# Side-chain swaps in a minibinder against a GreA/GreB family elongation factor

The starting design is a 76-residue, four-helix minibinder modelled against a GreA/GreB family elongation factor from Sediminispirochaeta, possibly a single domain of that protein. Structures and binding effects alike come from computation rather than measurement.

Target sequence: MTEKRIVLSRREYEKLWNIIEAMRSSNRLREPYLRHLYDELQAAVVLDEGVLPAGTVTLYAEVAYTNLSTGSRHQASIVFPADQNHDEKRYSIFTPLGAALIGESEHNRTICYAPAGDIPLRIDAITPPVH

Starting design: SSVLEELTRPSIDEVVPVVEFLIKEGEIDKALRKAEGMLEYILKARASEGGELTEEERRVLEEAFELVREALRRAQ

Folding the sequences together gives this model.
């Protein structure tokens, strides 16, 4: 493999694409994890909200994950940048963690492209956002 | 932990594009909160080290706040 294709709702995709394309066109896509996210968004499977597979990491879902390098377990929500709140474990999609988790399937492994080196993660559980 | 902080640190690269997007969508209050939130985040991160904004951080944030000020002026 295999390049995975992340899965996004149409609403999420349109917002994220508008912003990341603006970052690219203004030369503000300098971090490797952002360039990787750009490539993932270009190849994303875009679905209507009602047909997203269960167990897909969406914006605002609560995600339990394991850092496989350390064995430590964590909780996070990946959010739109304006809703970032570190005290509430809400992290922008435009972070190494956000880029690694968005659109991934429950139980899958993914790579977080951190500045200090790649970190393998496992997605343990996803709680969908409250409507 | 310093690892968690590294994985969750937002890039300064997002600030102007996000602010511009929110202004275009008519969400000027959210654009202001994004710029203010980023400034607060950076200053909090620097406080334990006694540091200040970098030159790039200052330039980007000044641009973001100017965009918000202009958007507010046009909305009135």
């Amino acid at each position: 493999m295999t390049e995975k294709r992340i899965v996004l709702s149409r609403r999420e995709y349109e917002k994220l694409w508008n912003i990341i394309e603006a970052m690219r066109s203004s030369n503000r896509l300098r971090e490797p994890y952002l360039r990787h996210l750009y490539d993932e968004l270009q190849a994303a499977v875009v679905l209507d909200e009602g047909v997203l597979p269960a167990g897909t990491v969406t914006l605002y879902a609560e995600v339990a994950y394991t850092n496989l390098s350390t064995g430590s377990r964590h909780q996070a929500s990946i959010v739109f940048p304006a809703d970032q709140n570190h005290d509430e474990k809400r992290y922008s999609i435009f972070t190494p963690l956000g880029a690694a988790l968005i659109g991934e399937s429950e139980h899958n492994r993914t790579i977080c492209y951190a500045p200090a080196g790649d970190i393998p993660l496992r997605i343990d559980a996803i709680t969908p956002p409250v409507h | 932990s310093s690892v968690l902080e590294e994985l969750t640190r937002p890039s300064i690269d997002e600030v102007v594009p996000v602010v511009e997007f929110l202004i275009k969508e008519g969400e000027i209050d959210k654009a202001l909160r994004k710029a203010e939130g980023m400034l607060e985040y950076i200053l909090k991160a620097r406080a334990s080290e006694g540091g200040e904004l970098t030159e790039e951080e200052r330039r980007v944030l000044e641009e973001a706040f100017e965009l918000v000020r202009e958007a507010l002026r046009r909305a009135q």

On binder helix 1, Leu7 rests against target Cys112 and Ile119 and forms a backbone hydrogen bond with target Leu97. Helix 2 lays Pro17, Val18 and Phe21 across a patch that includes target Ile19 and Met23, while helix 3 meets target Pro81, Ala82 and His86. Binder Asp13 and Glu56 form salt bridges with target Arg30, as binder Glu63 does with target Arg28.

Every swap is in the binder, and each variant is compared with the parent sequence, meaning the best design so far.

## Leu7Tyr+Pro17Trp+Lys34Phe

With Leu7Tyr+Pro17Trp+Lys34Phe, predicted affinity decreases sharply. Tyr7 and Phe34 keep their predecessors' contacts, but Trp17 leaves target Arg28 and reaches target Ala22 and Ser26. Binder Asp13 also loses its packing against that arginine and its hydrogen bond to the target Arg30 backbone, so the added bulk may displace helix 2.

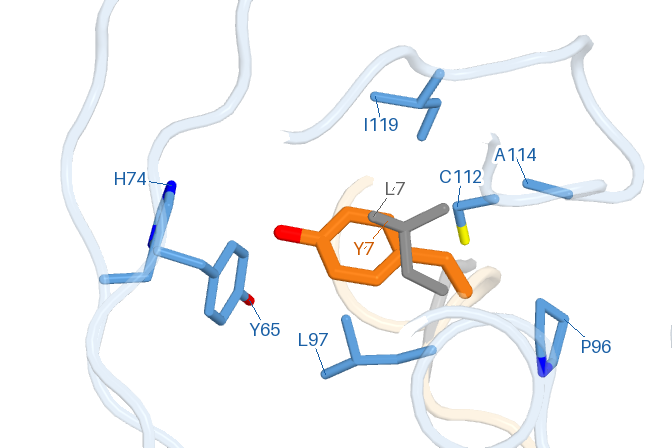
Leu7Tyr near target Leu97, Cys112 and Ile119, with the old side chain gray, the new one orange and target residues blue. Here and below, any dashes link polar atoms that lie close in one sampled model; the text counts only contacts that most of the models share.

## Glu6Leu+Ile12Glu+Val16Glu

Glu6Leu+Ile12Glu+Val16Glu greatly decreases predicted affinity, and the binder cannot be placed reliably. Leucine lacks the carboxylate with which Glu6 can hydrogen-bond to the target Ala116 backbone, and Glu16 replaces a nonpolar contact with target Arg28. Either change could contribute.

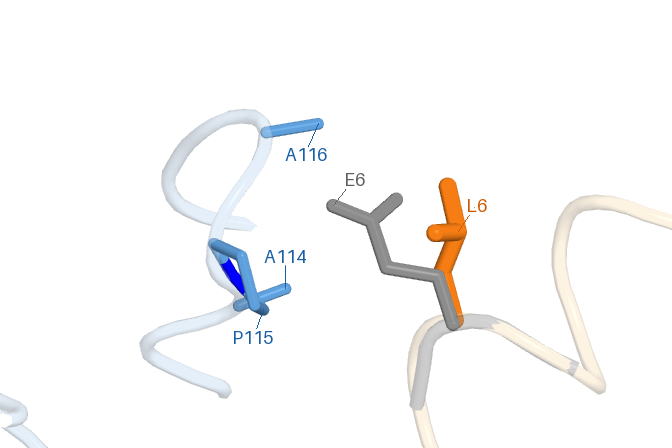
Glu6Leu beside target Ala114, Pro115 and Ala116.

## Leu4Lys+Glu6Gln+Pro17Met+Tyr41Asp

Predicted affinity decreases steeply for Leu4Lys+Glu6Gln+Pro17Met+Tyr41Asp. In the parent sequence, Pro17 fits against target Met23 and Arg28, and Tyr41 against target His86. Replacing both rings may weaken this packing, but the modelled complex is too uncertain to show it.

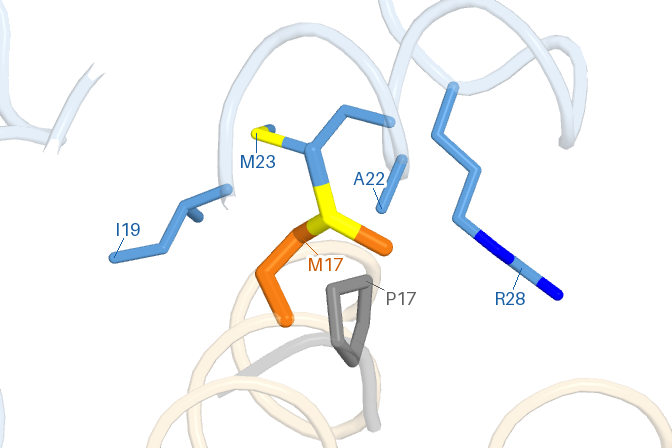
Pro17Met with target Ile19, Ala22, Met23 and Arg28.

## Leu7Ala+Pro10Leu+Lys34Leu

Leu7Ala+Pro10Leu+Lys34Leu brings a large decrease in predicted affinity. Ala7 keeps the backbone bond to target Leu97 but no longer reaches target Cys112 and Ile119. Leu10 in the loop and Leu34 on helix 3 make only glancing contacts. The backbone bond appears insufficient when packing thins at all three sites.

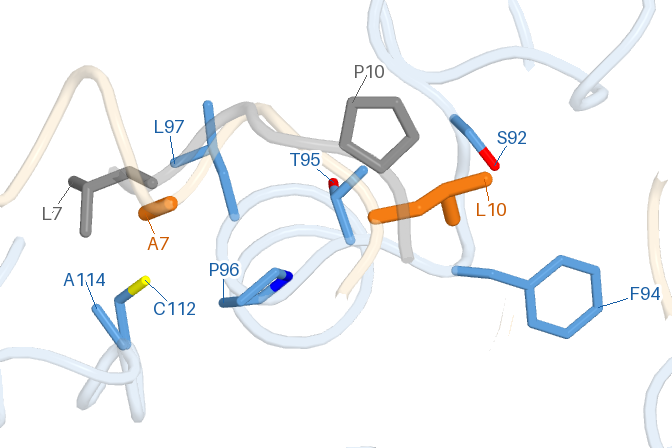
Leu7Ala and Pro10Leu near target Thr95, Leu97 and Cys112.

## Glu6Met+Asp13Gly+Leu22Gly

For Glu6Met+Asp13Gly+Leu22Gly, predicted affinity decreases markedly, and no dependable binding arrangement emerges. Gly13 cannot supply the salt bridge to target Arg30, nor Met6 a comparable hydrogen bond to target Ala116. Two flexible glycines may also destabilize helix 2.

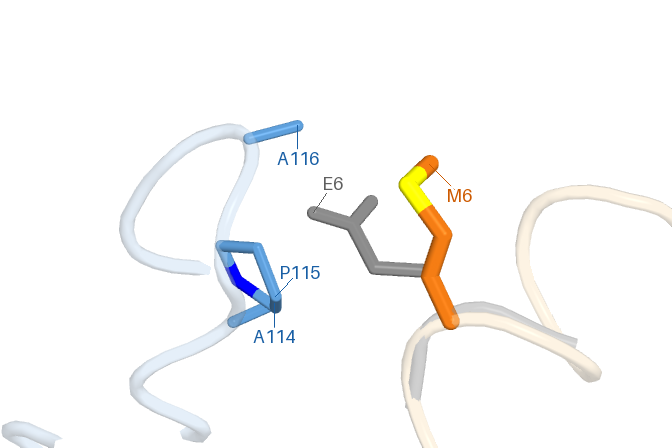
Glu6Met alongside target Ala114, Pro115 and Ala116.

## Leu4Asp+Glu14Gln+Lys34Arg+Lys44Arg

Leu4Asp+Glu14Gln+Lys34Arg+Lys44Arg decreases predicted affinity. Gln14 trades a hydrogen bond to target Ser92 for one to the target Phe94 backbone, while Arg34 gives up close packing with target Pro81 and Ala82. Near the new Asp4, binder Leu7 loses target Cys112 and binder Thr8 loses its bond to target His86, suggesting a looser helix 1.

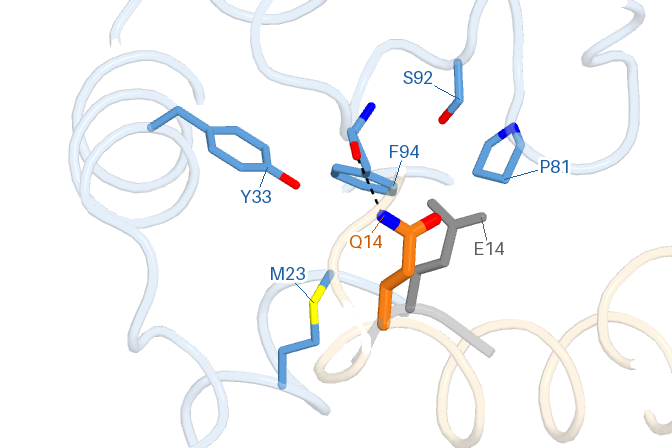
Glu14Gln among target Met23, Pro81, Ser92 and Phe94.

## Leu4Phe+Pro10Lys+Phe21Leu

The Leu4Phe+Pro10Lys+Phe21Leu variant shows a large decrease in predicted affinity, and its placement is uncertain. Lys10 removes a rigid loop residue that lies against target Gln84 and Thr95. Leu21 offers less surface than phenylalanine to target Lys15, Asn18, Ile19 and Phe80, though its share of the loss is unknown.

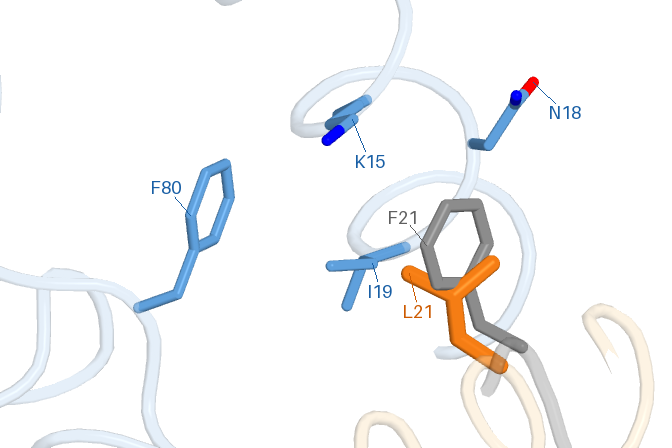
Phe21Leu with target Lys15, Asn18, Ile19 and Phe80.

## Leu7Gln+Asp13Ala+Glu14Arg

Predicted affinity decreases greatly with Leu7Gln+Asp13Ala+Glu14Arg. Gln7 brings a polar amide to the site facing target Cys112 and Ile119. The other swaps remove the Asp13 salt bridge and add positive charge to a helix that passes target Arg28 and Arg30. These are plausible costs, although the new contacts are unresolved.

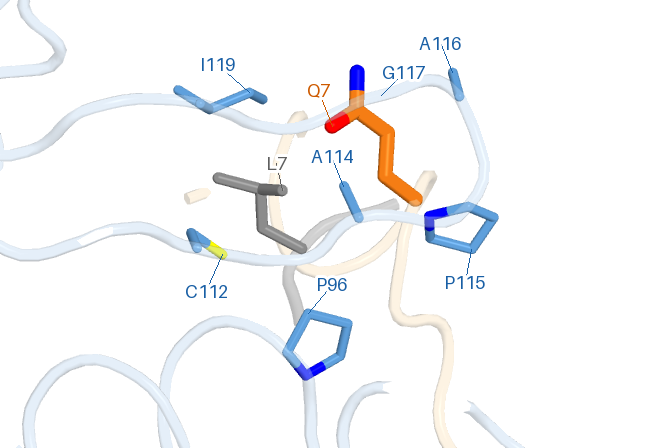
Leu7Gln, overlaid on the parent's pose, near target Cys112, Ala114 and Ile119.

## Glu6Phe+Glu14Gly+Pro17Glu

Glu6Phe+Glu14Gly+Pro17Glu sharply decreases predicted affinity. Phe6 loses the hydrogen bond to target Ala116, and Gly14 loses the one to target Ser92 along with firm packing against target Pro81 and Phe94. Glu17 gains a salt bridge to target Arg28, which apparently cannot offset the losses.

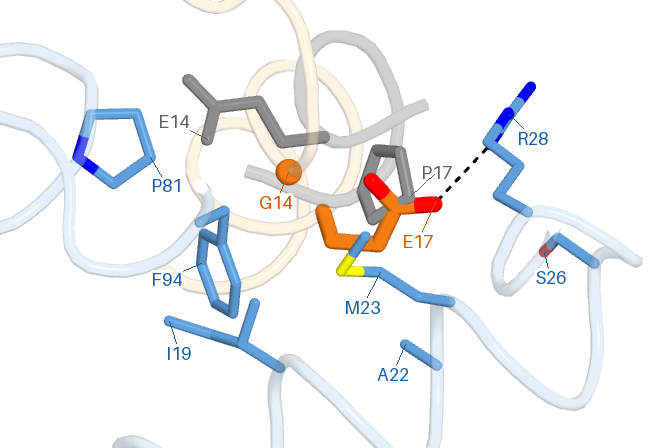
Pro17Glu and Glu14Gly with target Met23, Arg28, Pro81 and Phe94.

## Pro17Val+Val18Gln+Lys44Ile+Glu56Asp

After Pro17Val+Val18Gln+Lys44Ile+Glu56Asp, predicted affinity decreases steeply. Val17 exchanges target Arg28 for target Ala22, and polar Gln18 only grazes target Ile19 and Pro81. On helix 4, Asp56 keeps its charge but loses the salt bridge to target Arg30, probably because aspartate is one carbon shorter.

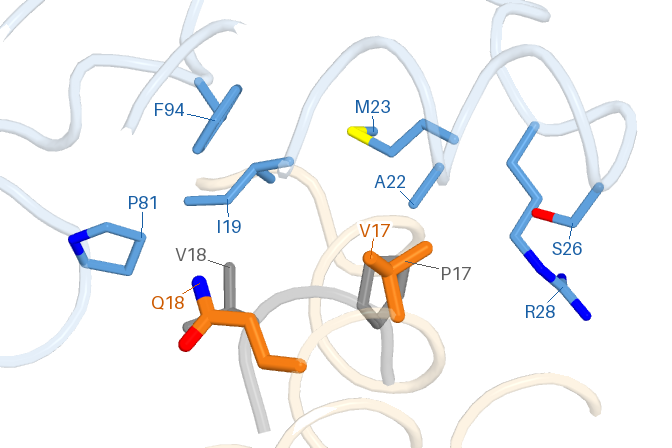
Pro17Val and Val18Gln near target Ile19, Ala22, Met23 and Pro81.

## Leu4Phe+Glu6Asp+Pro10Ala+Phe21Tyr

Leu4Phe+Glu6Asp+Pro10Ala+Phe21Tyr produces a large decrease in predicted affinity. Phe4 gains packing against target Tyr91, and Asp6 retains the bond to target Ala116. However, Asp6 loses target Ala114, Tyr21 loses target Phe80, and Ala10 merely brushes target Gln84 and Thr95. A more flexible loop may add to these losses.

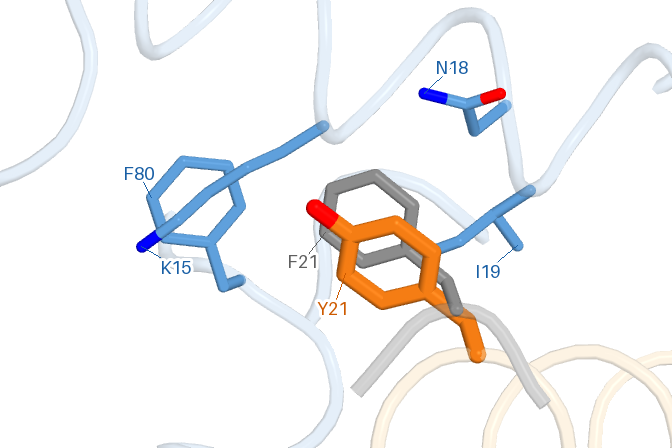
Phe21Tyr beside target Lys15, Asn18, Ile19 and Phe80.

## Val18Thr+Phe21Val+Tyr41Thr

With Val18Thr+Phe21Val+Tyr41Thr, predicted affinity is essentially unchanged, and the starting design remains the parent sequence. Thr18, shaped much like valine, still meets target Ile19 and Pro81. Val21 retains only target Asn18 and Ile19, and Thr41 leaves target His86. A new salt bridge from binder Asp13 to target Arg28 may compensate, and neither aromatic ring seems indispensable here.

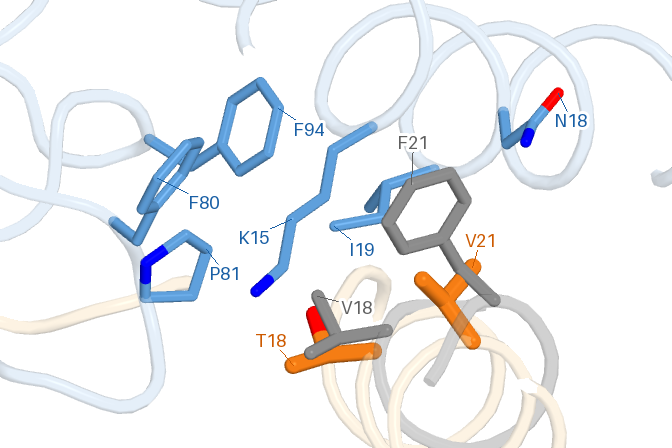
Phe21Val and Val18Thr with target Asn18, Ile19 and Pro81.

## Glu6Arg+Val18Thr+Lys34Tyr

Glu6Arg+Val18Thr+Lys34Tyr increases predicted affinity, and this variant becomes the parent sequence. Arg6 hydrogen-bonds to the backbone of target Pro115 instead of target Ala116, consistent with a donor replacing an acceptor. Thr18 sits only lightly against target Ile19 and Pro81. Tyr34 keeps target Pro81 and Ala82, a nonpolar surface that may suit a ring better than a flexible lysine.

Elsewhere, binder Glu14 gains a hydrogen bond to target Gln84, and binder Pro10 shifts from target Gln84 and Thr95 to target His86. No single swap can be credited.

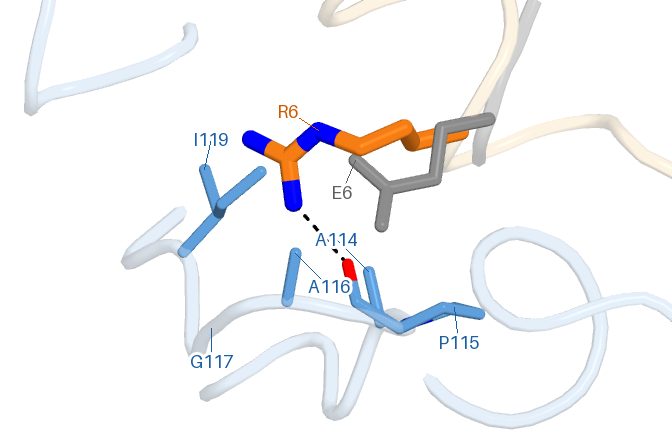
Glu6Arg near target Ala114, Pro115 and Ala116.

## Leu7His+Glu14Asp+Leu22Met+Lys30Glu

Against the new parent sequence, Leu7His+Glu14Asp+Leu22Met+Lys30Glu greatly decreases predicted affinity. His7 and Met22 preserve the earlier contacts, but Asp14 loses the hydrogen bonds to target Gln84 and Ser92. On helix 3, Glu30 breaks the salt bridge that Lys30 makes with target Asp83 and may repel that residue.

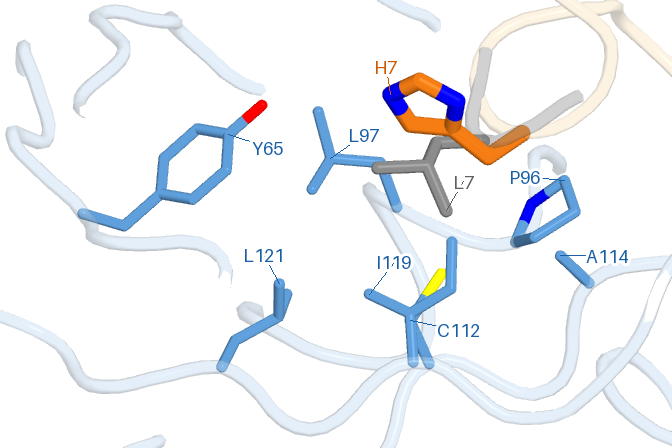
Leu7His among target Leu97, Cys112 and Ile119.

## Ile12Gly+Asp13Trp+Phe21Trp+Glu63Trp

For Ile12Gly+Asp13Trp+Phe21Trp+Glu63Trp, predicted affinity decreases sharply and the binder docks differently. The salt bridges from Asp13 and Glu63 to target Arg30 and Arg28 disappear. Trp21 moves to the patch around target Cys112 and Ile119 that binder Leu7 occupies in the parent sequence. The lost charge pairs may help set the original orientation.

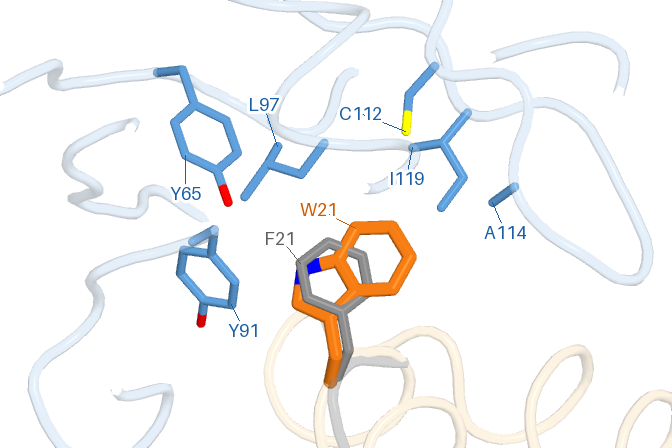
Phe21Trp near target Tyr91, Leu97, Cys112 and Ile119, with the old binder overlaid on the new pose.

## Thr8Lys+Pro17Ala+Arg69Ser

Thr8Lys+Pro17Ala+Arg69Ser gives a large decrease in predicted affinity, with no trustworthy placement. Lys8 puts a long, charged chain where threonine meets target Tyr91 and Leu97, and Ala17 offers less surface to target Ala22, Met23 and Arg28. These seem likelier causes than the loss of Arg69, which has no persistent target contact.

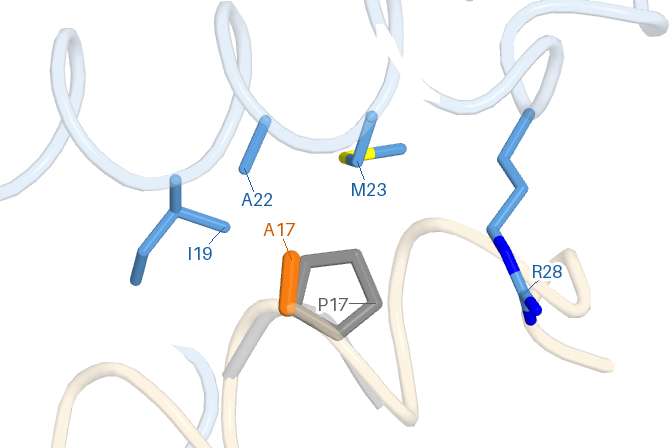
Pro17Ala, overlaid on the parent's pose, beside target Ala22, Met23 and Arg28.

## Arg6Leu+Leu7Phe+Pro10Lys+Glu14Met

With Arg6Leu+Leu7Phe+Pro10Lys+Glu14Met, predicted affinity decreases markedly, and the complex is poorly defined. Leu6 and Met14 lack the polar groups that bond to target Pro115, Gln84 and Ser92. Lys10 replaces the proline against target His86, and Phe7 may crowd the site that leucine fills.

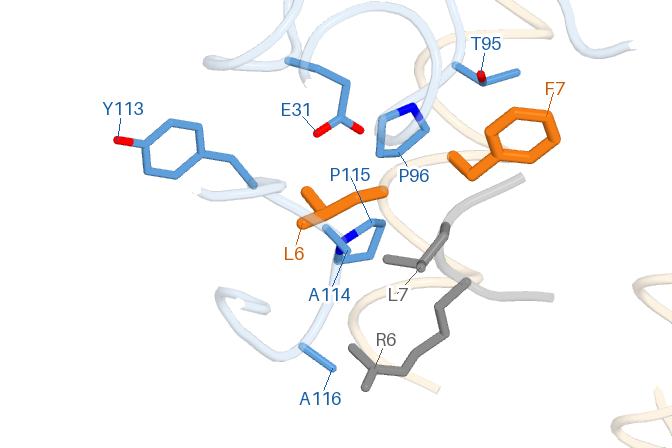
Leu7Phe and Arg6Leu, overlaid on the parent's pose, near target Pro96, Ala114 and Pro115.

## Arg6Glu+Arg9Thr+Glu14Lys+Phe21Val

Arg6Glu+Arg9Thr+Glu14Lys+Phe21Val steeply decreases predicted affinity and leaves the binding geometry uncertain. Glu6 and Val21 are each tolerated in earlier designs, which points tentatively to the other swaps. Lys14 reverses the charge beside target Pro81 and Phe94, while Thr9 alters a loop residue that only skims the target.

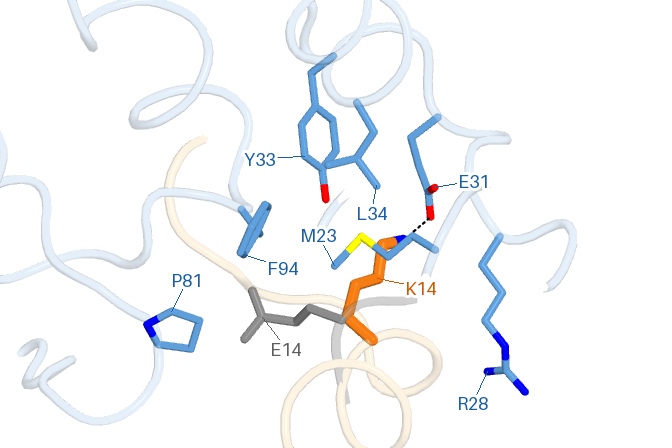
Glu14Lys with target Met23, Arg28, Pro81 and Phe94.

## Glu14Ser+Val16Ile+Gly51Glu+Leu53Met

With Glu14Ser+Val16Ile+Gly51Glu+Leu53Met, predicted affinity increases, and all four swaps are carried forward. Ser14 gives up the hydrogen bonds to target Gln84 and Ser92 and settles against target Met23 and Phe94. Ile16 keeps target Arg28, while loop residues Glu51 and Met53 make no lasting target contact.

Binder Ser11 gains packing with target Leu34 and a backbone bond with target Phe94, and binder Thr8 regains its bond to target His86, although binder Leu22 and Tyr41 lose contacts. The small serine at position 14 may let the preceding loop seat more closely, but no variant isolates it.

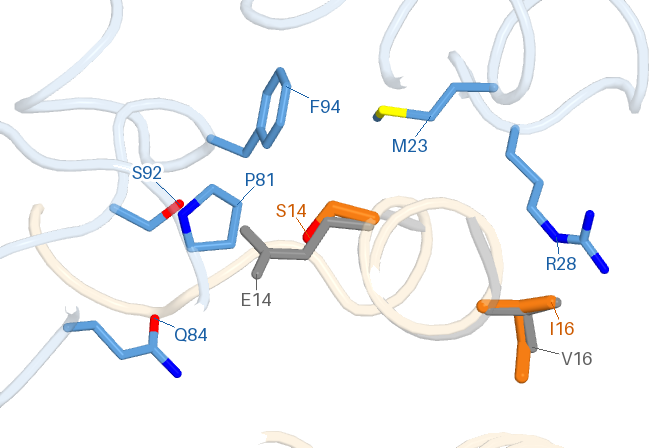
Glu14Ser and Val16Ile near target Met23, Arg28 and Phe94.

## Glu6Arg+Glu14Ser+Val16Ile+Val18Thr+Lys34Tyr+Gly51Glu+Leu53Met

The best design overall combines these seven swaps. Its predicted affinity is far higher than that of the starting design, and its interface is modelled with confidence.

Final design: SSVLERLTRPSIDSVIPTVEFLIKEGEIDKALRYAEGMLEYILKARASEGEEMTEEERRVLEEAFELVREALRRAQ

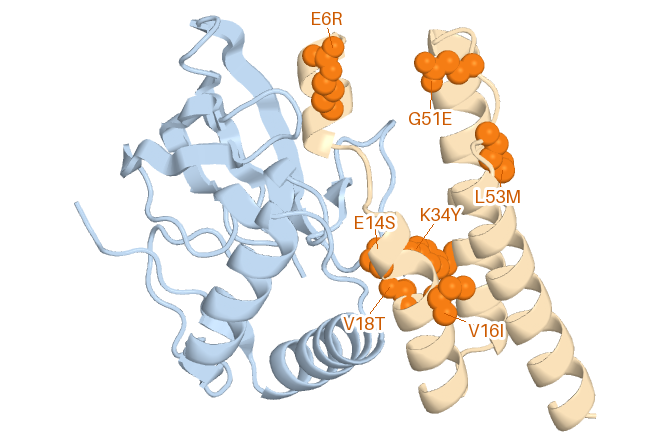
The final complex, with the target pale blue, the binder pale orange and side chains that differ from the start as orange spheres.

The predictions favor a binder that keeps Leu7 against target Cys112 and Ile119, Thr8 against target Tyr91 and Leu97, Pro10 in the loop, and compact Pro17 against target Ala22, Met23 and Arg28. Backbone bonds from binder positions 7, 8 and 11 support this packing. The favored charges are complementary: binder Asp13 and Glu56 face target Arg30, binder Glu25 faces target Arg11, and binder Lys30 faces target Asp83.

Serine at binder position 14 and tyrosine at 34 are favored only as parts of their combinations. Position 18 accepts valine or threonine, position 16 takes a branched nonpolar residue, and position 21 holds phenylalanine against target Ile19, with valine tolerated in one setting.

The predictions argue against removing the salt bridges, adding tryptophan or glycine to helix 2, or placing a positive charge at position 14. Every variant that replaces binder Leu7, Pro10, Asp13 or Pro17 has much lower predicted affinity, so although other swaps always accompany those changes, these residues are the safest to preserve.